# Mutating a helical minibinder against a colicin D immunity protein domain

The site on this colicin D immunity protein domain-containing protein, from bacteria, posed a mixed chemical problem. Aromatic rings lay among amides and charged groups, so a binder had to cover nonpolar surface while also accommodating polar atoms. No binding measurements enter this account; all structures and outcomes were computed.

Target sequence: MNLNEFKDCLAKIRENKENRAAQVQNFQNKIWNDEFDNMPENEKEILRTLAYDLDYYEPAQELRSEDPSYYGDERLVLEIEKVLSLL

Starting binder, 68 residues: SPEERRARIERQHALLLLRIRDFFRTLRKFFYDLLGPENAKAINKEISRMQEEAQAKADAEFEAALAQ

Folding the sequences together gives this model.
Amino acid sequence: MNLNEFKDCLAKIRENKENRAAQVQNFQNKIWNDEFDNMPENEKEILRTLAYDLDYYEPAQELRSEDPSYYGDERLVLEIEKVLSLL
Amino acid sequence: SPEERRARIERQHALLLLRIRDFFRTLRKFFYDLLGPENAKAINKEISRMQEEAQAKADAEFEAALAQ
Repeated sequence: MNLNEFKDCLAKIRENKENRAAQVQNFQNKIWNDEFDNMPENEKEILRTLAYDLDYYEPAQELRSEDPSYYGDERLVLEIEKVLSLL
Repeated sequence: SPEERRARIERQHALLLLRIRDFFRTLRKFFYDLLGPENAKAINKEISRMQEEAQAKADAEFEAALAQ
């Protein structure tokens, strides 16, 4: 995937509440499989950092109450917007 | 009641999926810290495959429990 395709993927996660957890995992899997096209290392590192941070995303509030390390939709959107501003 | 049984099965499934995610998150962090981000690339690909397999098994067990 090129940079624009990654940005589109993140924008869809931000805009579409349906199946967010599945979309987040799909984004992470592209990172874990090193699916970058013609990207500078600094942009790859920004996306990799986001992928590691997204391991803490859990949409279900009842599951978050058992482990305060996890975060929900509000922080997810903020983290995505921060990354999109850096790219 | 059938409704209470379904709710219990759904809760157990959600908790299992969370434990799977927590385990593989910890494993990714472990190898990131041990090897650094560049050298962790190959192991993260394998960790991703293993996590998908574990989640697929958890989903299959969930469907089987609902069918009983």

The binder's first helix faced target residues including D55, Y56, E58, L63 and Y70, while its second ran past target Q25, N29 and N33. Both reached target W32 and Y52. Each candidate was compared with the baseline, the best design up to that point. Mutations always refer to the binder.

## R28Y and S48Y

Swapped into the baseline, R28Y and S48Y were predicted to impair binding severely. Binder R28, in helix 1, had formed a salt bridge with target D55, and S48, in helix 2, a hydrogen bond with target N29. Both had touched target W32. The candidate could not be placed reliably, so its contacts were unknown. Lost charge or crowding by the rings could have been responsible.

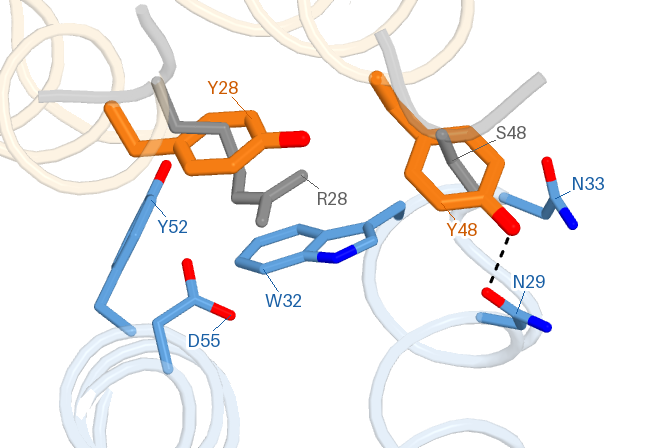
R28Y and S48Y near target N29, W32, N33, Y52 and D55, with old side chains gray, new ones orange and target residues blue. These views use one predicted model apiece and draw its polar contacts as dashes; the text counts only contacts that most of the models share.

## S48N

The S48N candidate's affinity was estimated to be close to the baseline's. Like serine, asparagine hydrogen-bonded to target N29 and rested against W32, suggesting that either small polar residue could serve.

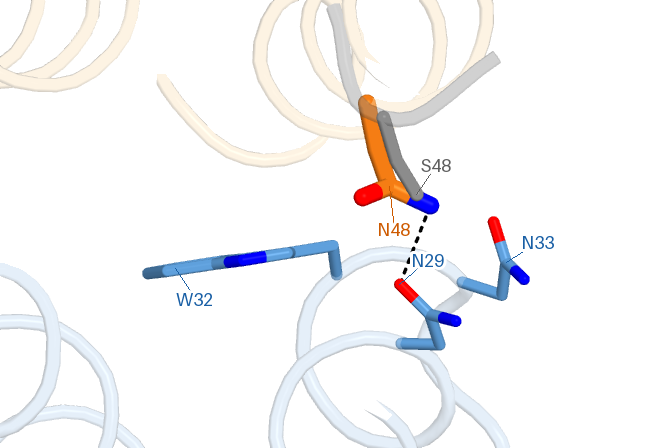
S48N beside target N29, W32 and N33.

## E52D

Predicted affinity after E52D was essentially unchanged. The shorter acid in helix 2 kept the hydrogen bond to target N29 and added one to Q25, without evident benefit.

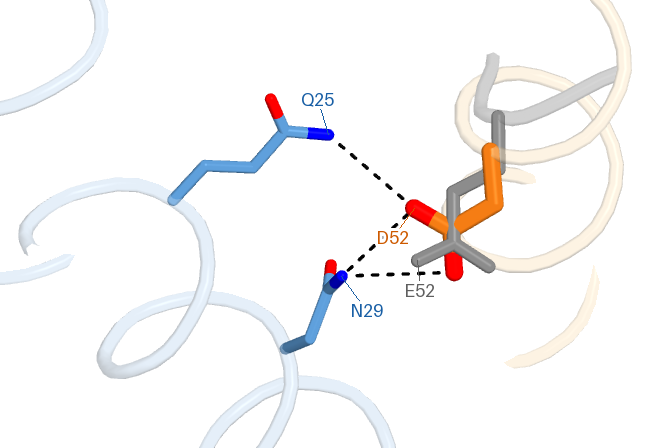
E52D beside target Q25 and N29.

## N39G and E52Q

Relative to the baseline, N39G with E52Q seemed to favor complex formation in the model. Position 39, in helix 2, had no stable target contact before or after. Q52 lay against target N29 instead of hydrogen-bonding to it, and binder K41 gained a salt bridge with target E41. Removing a negative charge may have suited this acidic target, but neither mutation was tested alone. Both entered the baseline.

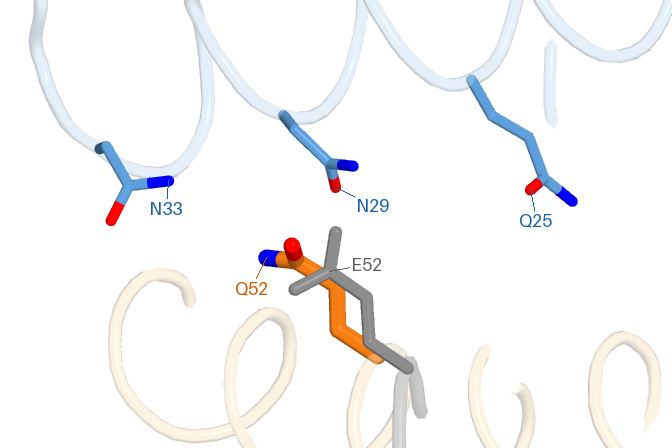
E52Q beside target Q25, N29 and N33.

## S48N with G39 and Q52

Introduced into the new baseline, S48N was not predicted to alter binding. N48 preserved serine's contacts with target N29 and W32, while binder Q52 switched from touching N29 to hydrogen-bonding with it.

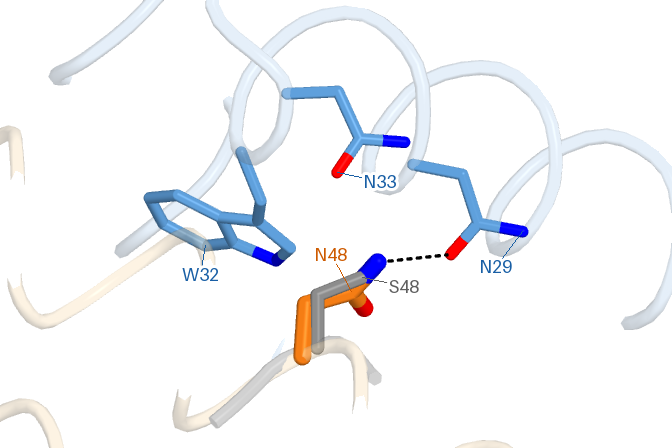
S48N near target N29, W32 and N33.

## R21A and Q52G

The affinity of the R21A, Q52G candidate was estimated to be far below the baseline's. Binder R21, in helix 1, had formed a salt bridge with target E58 and a hydrogen bond to the Y57 backbone. Alanine could make neither. G52 lost touch with target N29, and binder L15 left target L63. Losing the loop attachment plausibly hurt, though glycine could also have loosened helix 2.

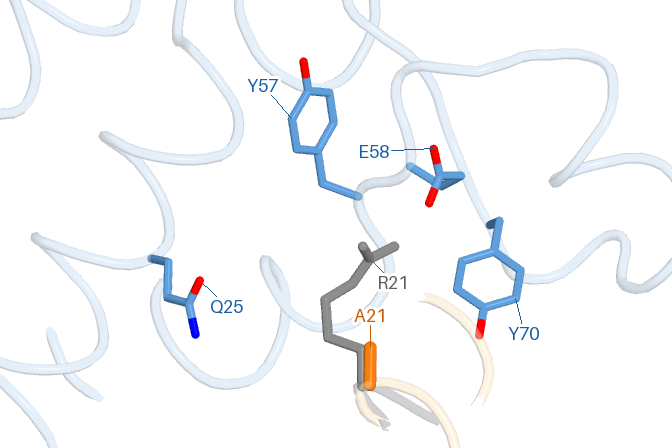
R21A near target Q25, Y57, E58 and Y70.

## N44L and Q55L

Predicted affinity after N44L and Q55L was sharply reduced. Both replaced helix 2 amides with hydrocarbon. L44 still met target W32 but lacked the hydrogen bond to Y52, and L55 only grazed target Q25, formerly a hydrogen-bond partner. Binder L15 and L18 lost target L63 and Y70 respectively, although binder R25 reached Y70. The lost polar bonds were a likely cause, with each mutation's share unresolved.

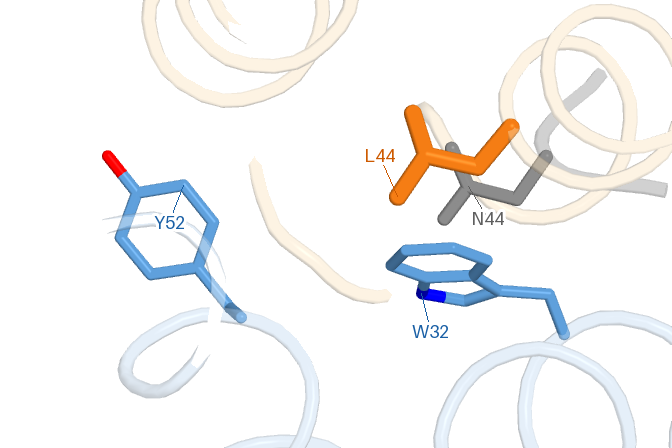
N44L beside target W32 and Y52.

## Y32E

Relative to the baseline, Y32E seemed to leave modelled complex formation unaffected. Glutamate at this helix 1 position still lay against target Y52, so a ring appeared unnecessary. Binder K41 and Q52 lost contact with target R48 and N29 respectively, perhaps offset by binder D22 no longer sitting near the like-charged target D67.

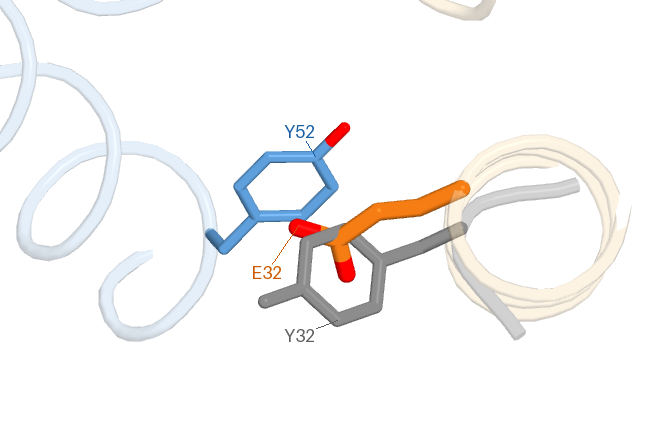
Y32E beside target Y52.

## N44L and Q52N

Placed in the baseline, N44L and Q52N were predicted to impair binding. L44 made only glancing contact with target W32 and Y52, and binder K41 lost its salt bridge to target E41. New hydrogen bonds, including those from N52 to target Q25 and N29, apparently did not compensate. Suspicion fell on the missing bond to target Y52, though this pair could not isolate it.

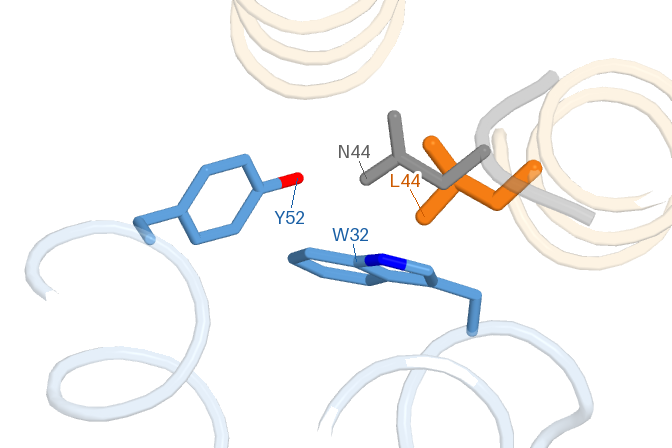
N44L near target W32 and Y52.

## N44M

The N44M candidate's affinity was estimated to be lower than the baseline's. Methionine touched target Y52 without hydrogen-bonding to it and lost W32, while binder K41 lost its salt bridge. This single mutation implicated position 44 directly: a flexible nonpolar chain seemed a poor substitute for a compact amide able to bond with the tyrosine.

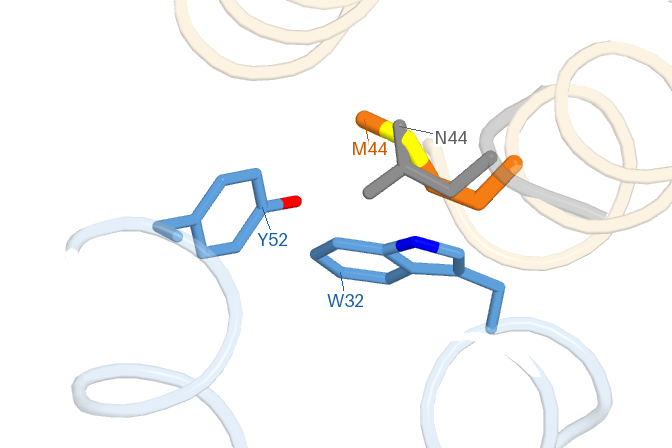
N44M beside target W32 and Y52.

## R21K

Predicted affinity after R21K was improved. Lysine kept the salt bridge to target E58 and the hydrogen bond to the Y57 backbone, and also settled against Y70. Its slimmer tip may have let it hold the loop while its methylene groups covered the ring. Binder Q52 lost contact with target N29, but the mutation was carried forward into the baseline.

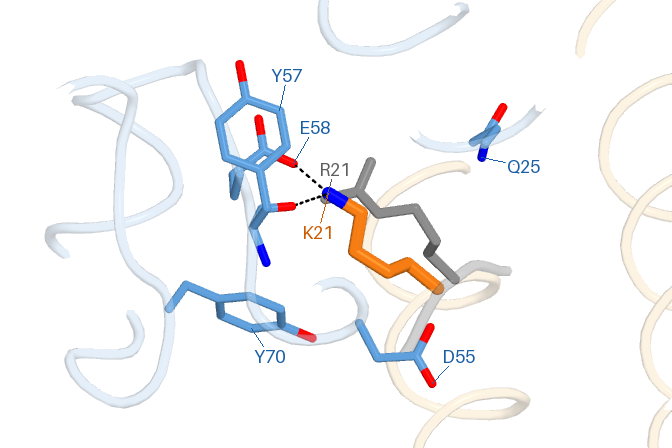
R21K among target Q25, D55, Y57, E58 and Y70.

## N44M with K21

Relative to this baseline, N44M seemed to disfavor complex formation in the model. Methionine now touched target W32 instead of Y52, and binder R25 traded its hydrogen bond to target Y56 for one to Y70. Whichever ring methionine met, the bond from position 44 to Y52 was absent, a likely common cause.

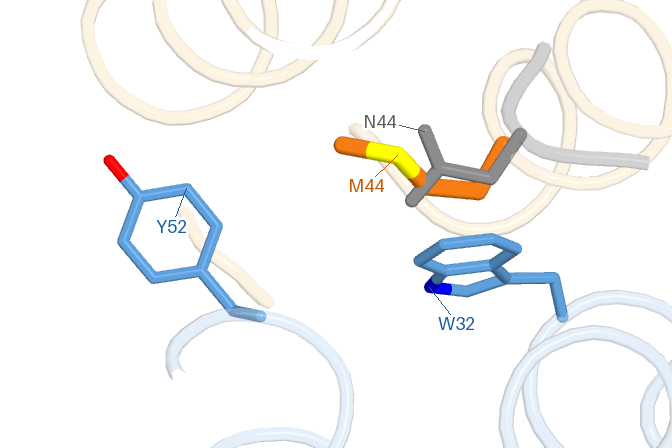
N44M near target W32 and Y52.

## D33S and N44M

Swapped into the baseline, D33S and N44M were predicted to impair binding greatly. Position 33, in helix 1, had no lasting target contact with either side chain, and M44 retained only target W32. Binder K21 lost its hold on the target Y57 backbone and Y70, and L18 also left Y70, while R25 gained contacts with target D55, E58 and Y70. The drop exceeded that for N44M alone, hinting at an indirect effect of D33S.

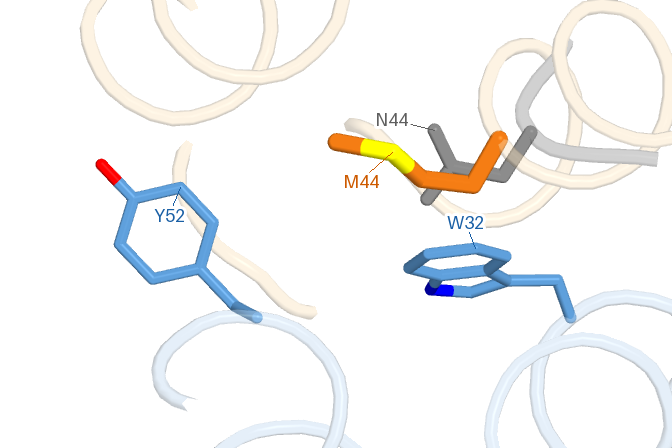
N44M alongside target W32 and Y52.

## R8A and S48N

The R8A, S48N candidate's affinity was estimated to be near the baseline's. Position 8, in helix 1, had no consistent target contact before or after. N48 stayed against target W32 but lost the hydrogen bond to N29, which binder Q52 picked up, possibly in compensation.

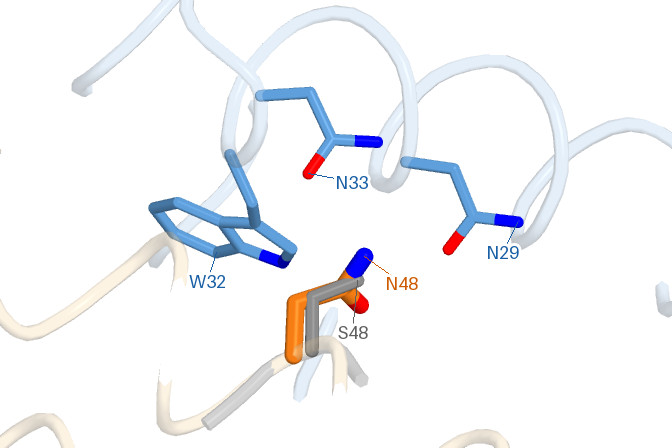
S48N alongside target N29, W32 and N33.

## A42E

Predicted affinity after A42E was about the same. Neither side chain at this helix 2 position engaged the target steadily, which probably explained the tolerance of an added charge.

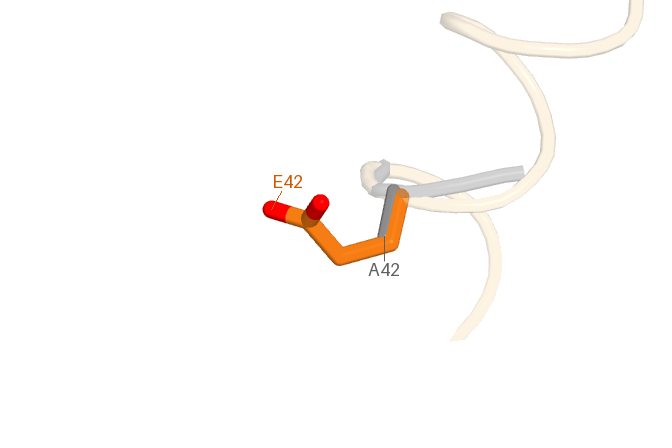
A42E, with no target residue close enough to be drawn.

## S48N with K21

Relative to the baseline, S48N alone seemed to leave modelled complex formation unaffected. N48 kept serine's contacts with target N29 and W32. Binder R11 gained a salt bridge to target E66 and Q52 a hydrogen bond to N29, but these additions brought no evident advantage.

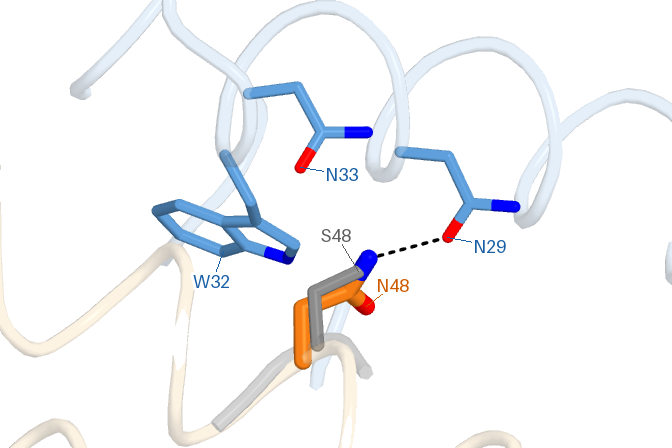
S48N with target N29, W32 and N33.

## The final design

The best design carried R21K, N39G and E52Q. It was predicted to bind far better than the start, with a confidently modelled interface.

Final sequence: SPEERRARIERQHALLLLRIKDFFRTLRKFFYDLLGPEGAKAINKEISRMQQEAQAKADAEFEAALAQ

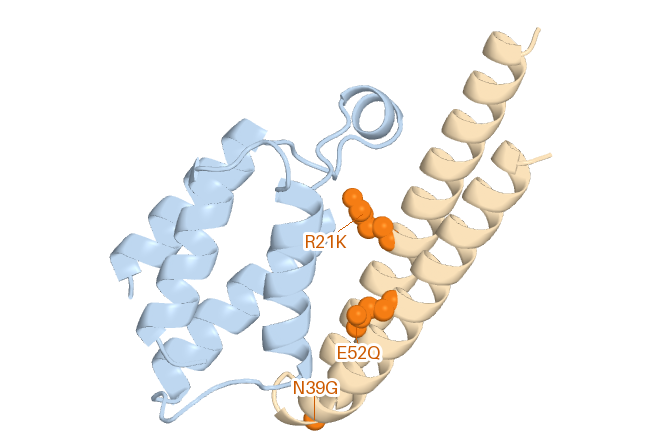
The final complex, with the target pale blue, the binder pale orange and side chains that differ from the start as orange spheres.

## What this target wants from a binder

The predictions favored lysine at binder position 21, reaching target E58, the Y57 backbone and Y70. They also favored asparagine at 44, lying against target W32 and hydrogen-bonding to Y52. Every candidate with leucine or methionine there fared worse. Position 48 accepted either serine or asparagine beside target N29 and W32.

The modelled interface also rested on binder L18 covering target L63 and Y70, R25 and R28 engaging target D55, Y56 and W32, K41 pairing with target E41, and Q55 bonding to target Q25. None of these was mutated alone, so their individual importance remained uncertain. Position 32 tolerated glutamate, and G39 and Q52 were supported only as a pair.

The predictions argued against replacing interface amides with hydrocarbon, stripping positions 21 and 52 together, or placing tyrosines at both 28 and 48. Extra hydrogen bonds alone did not reliably raise predicted affinity.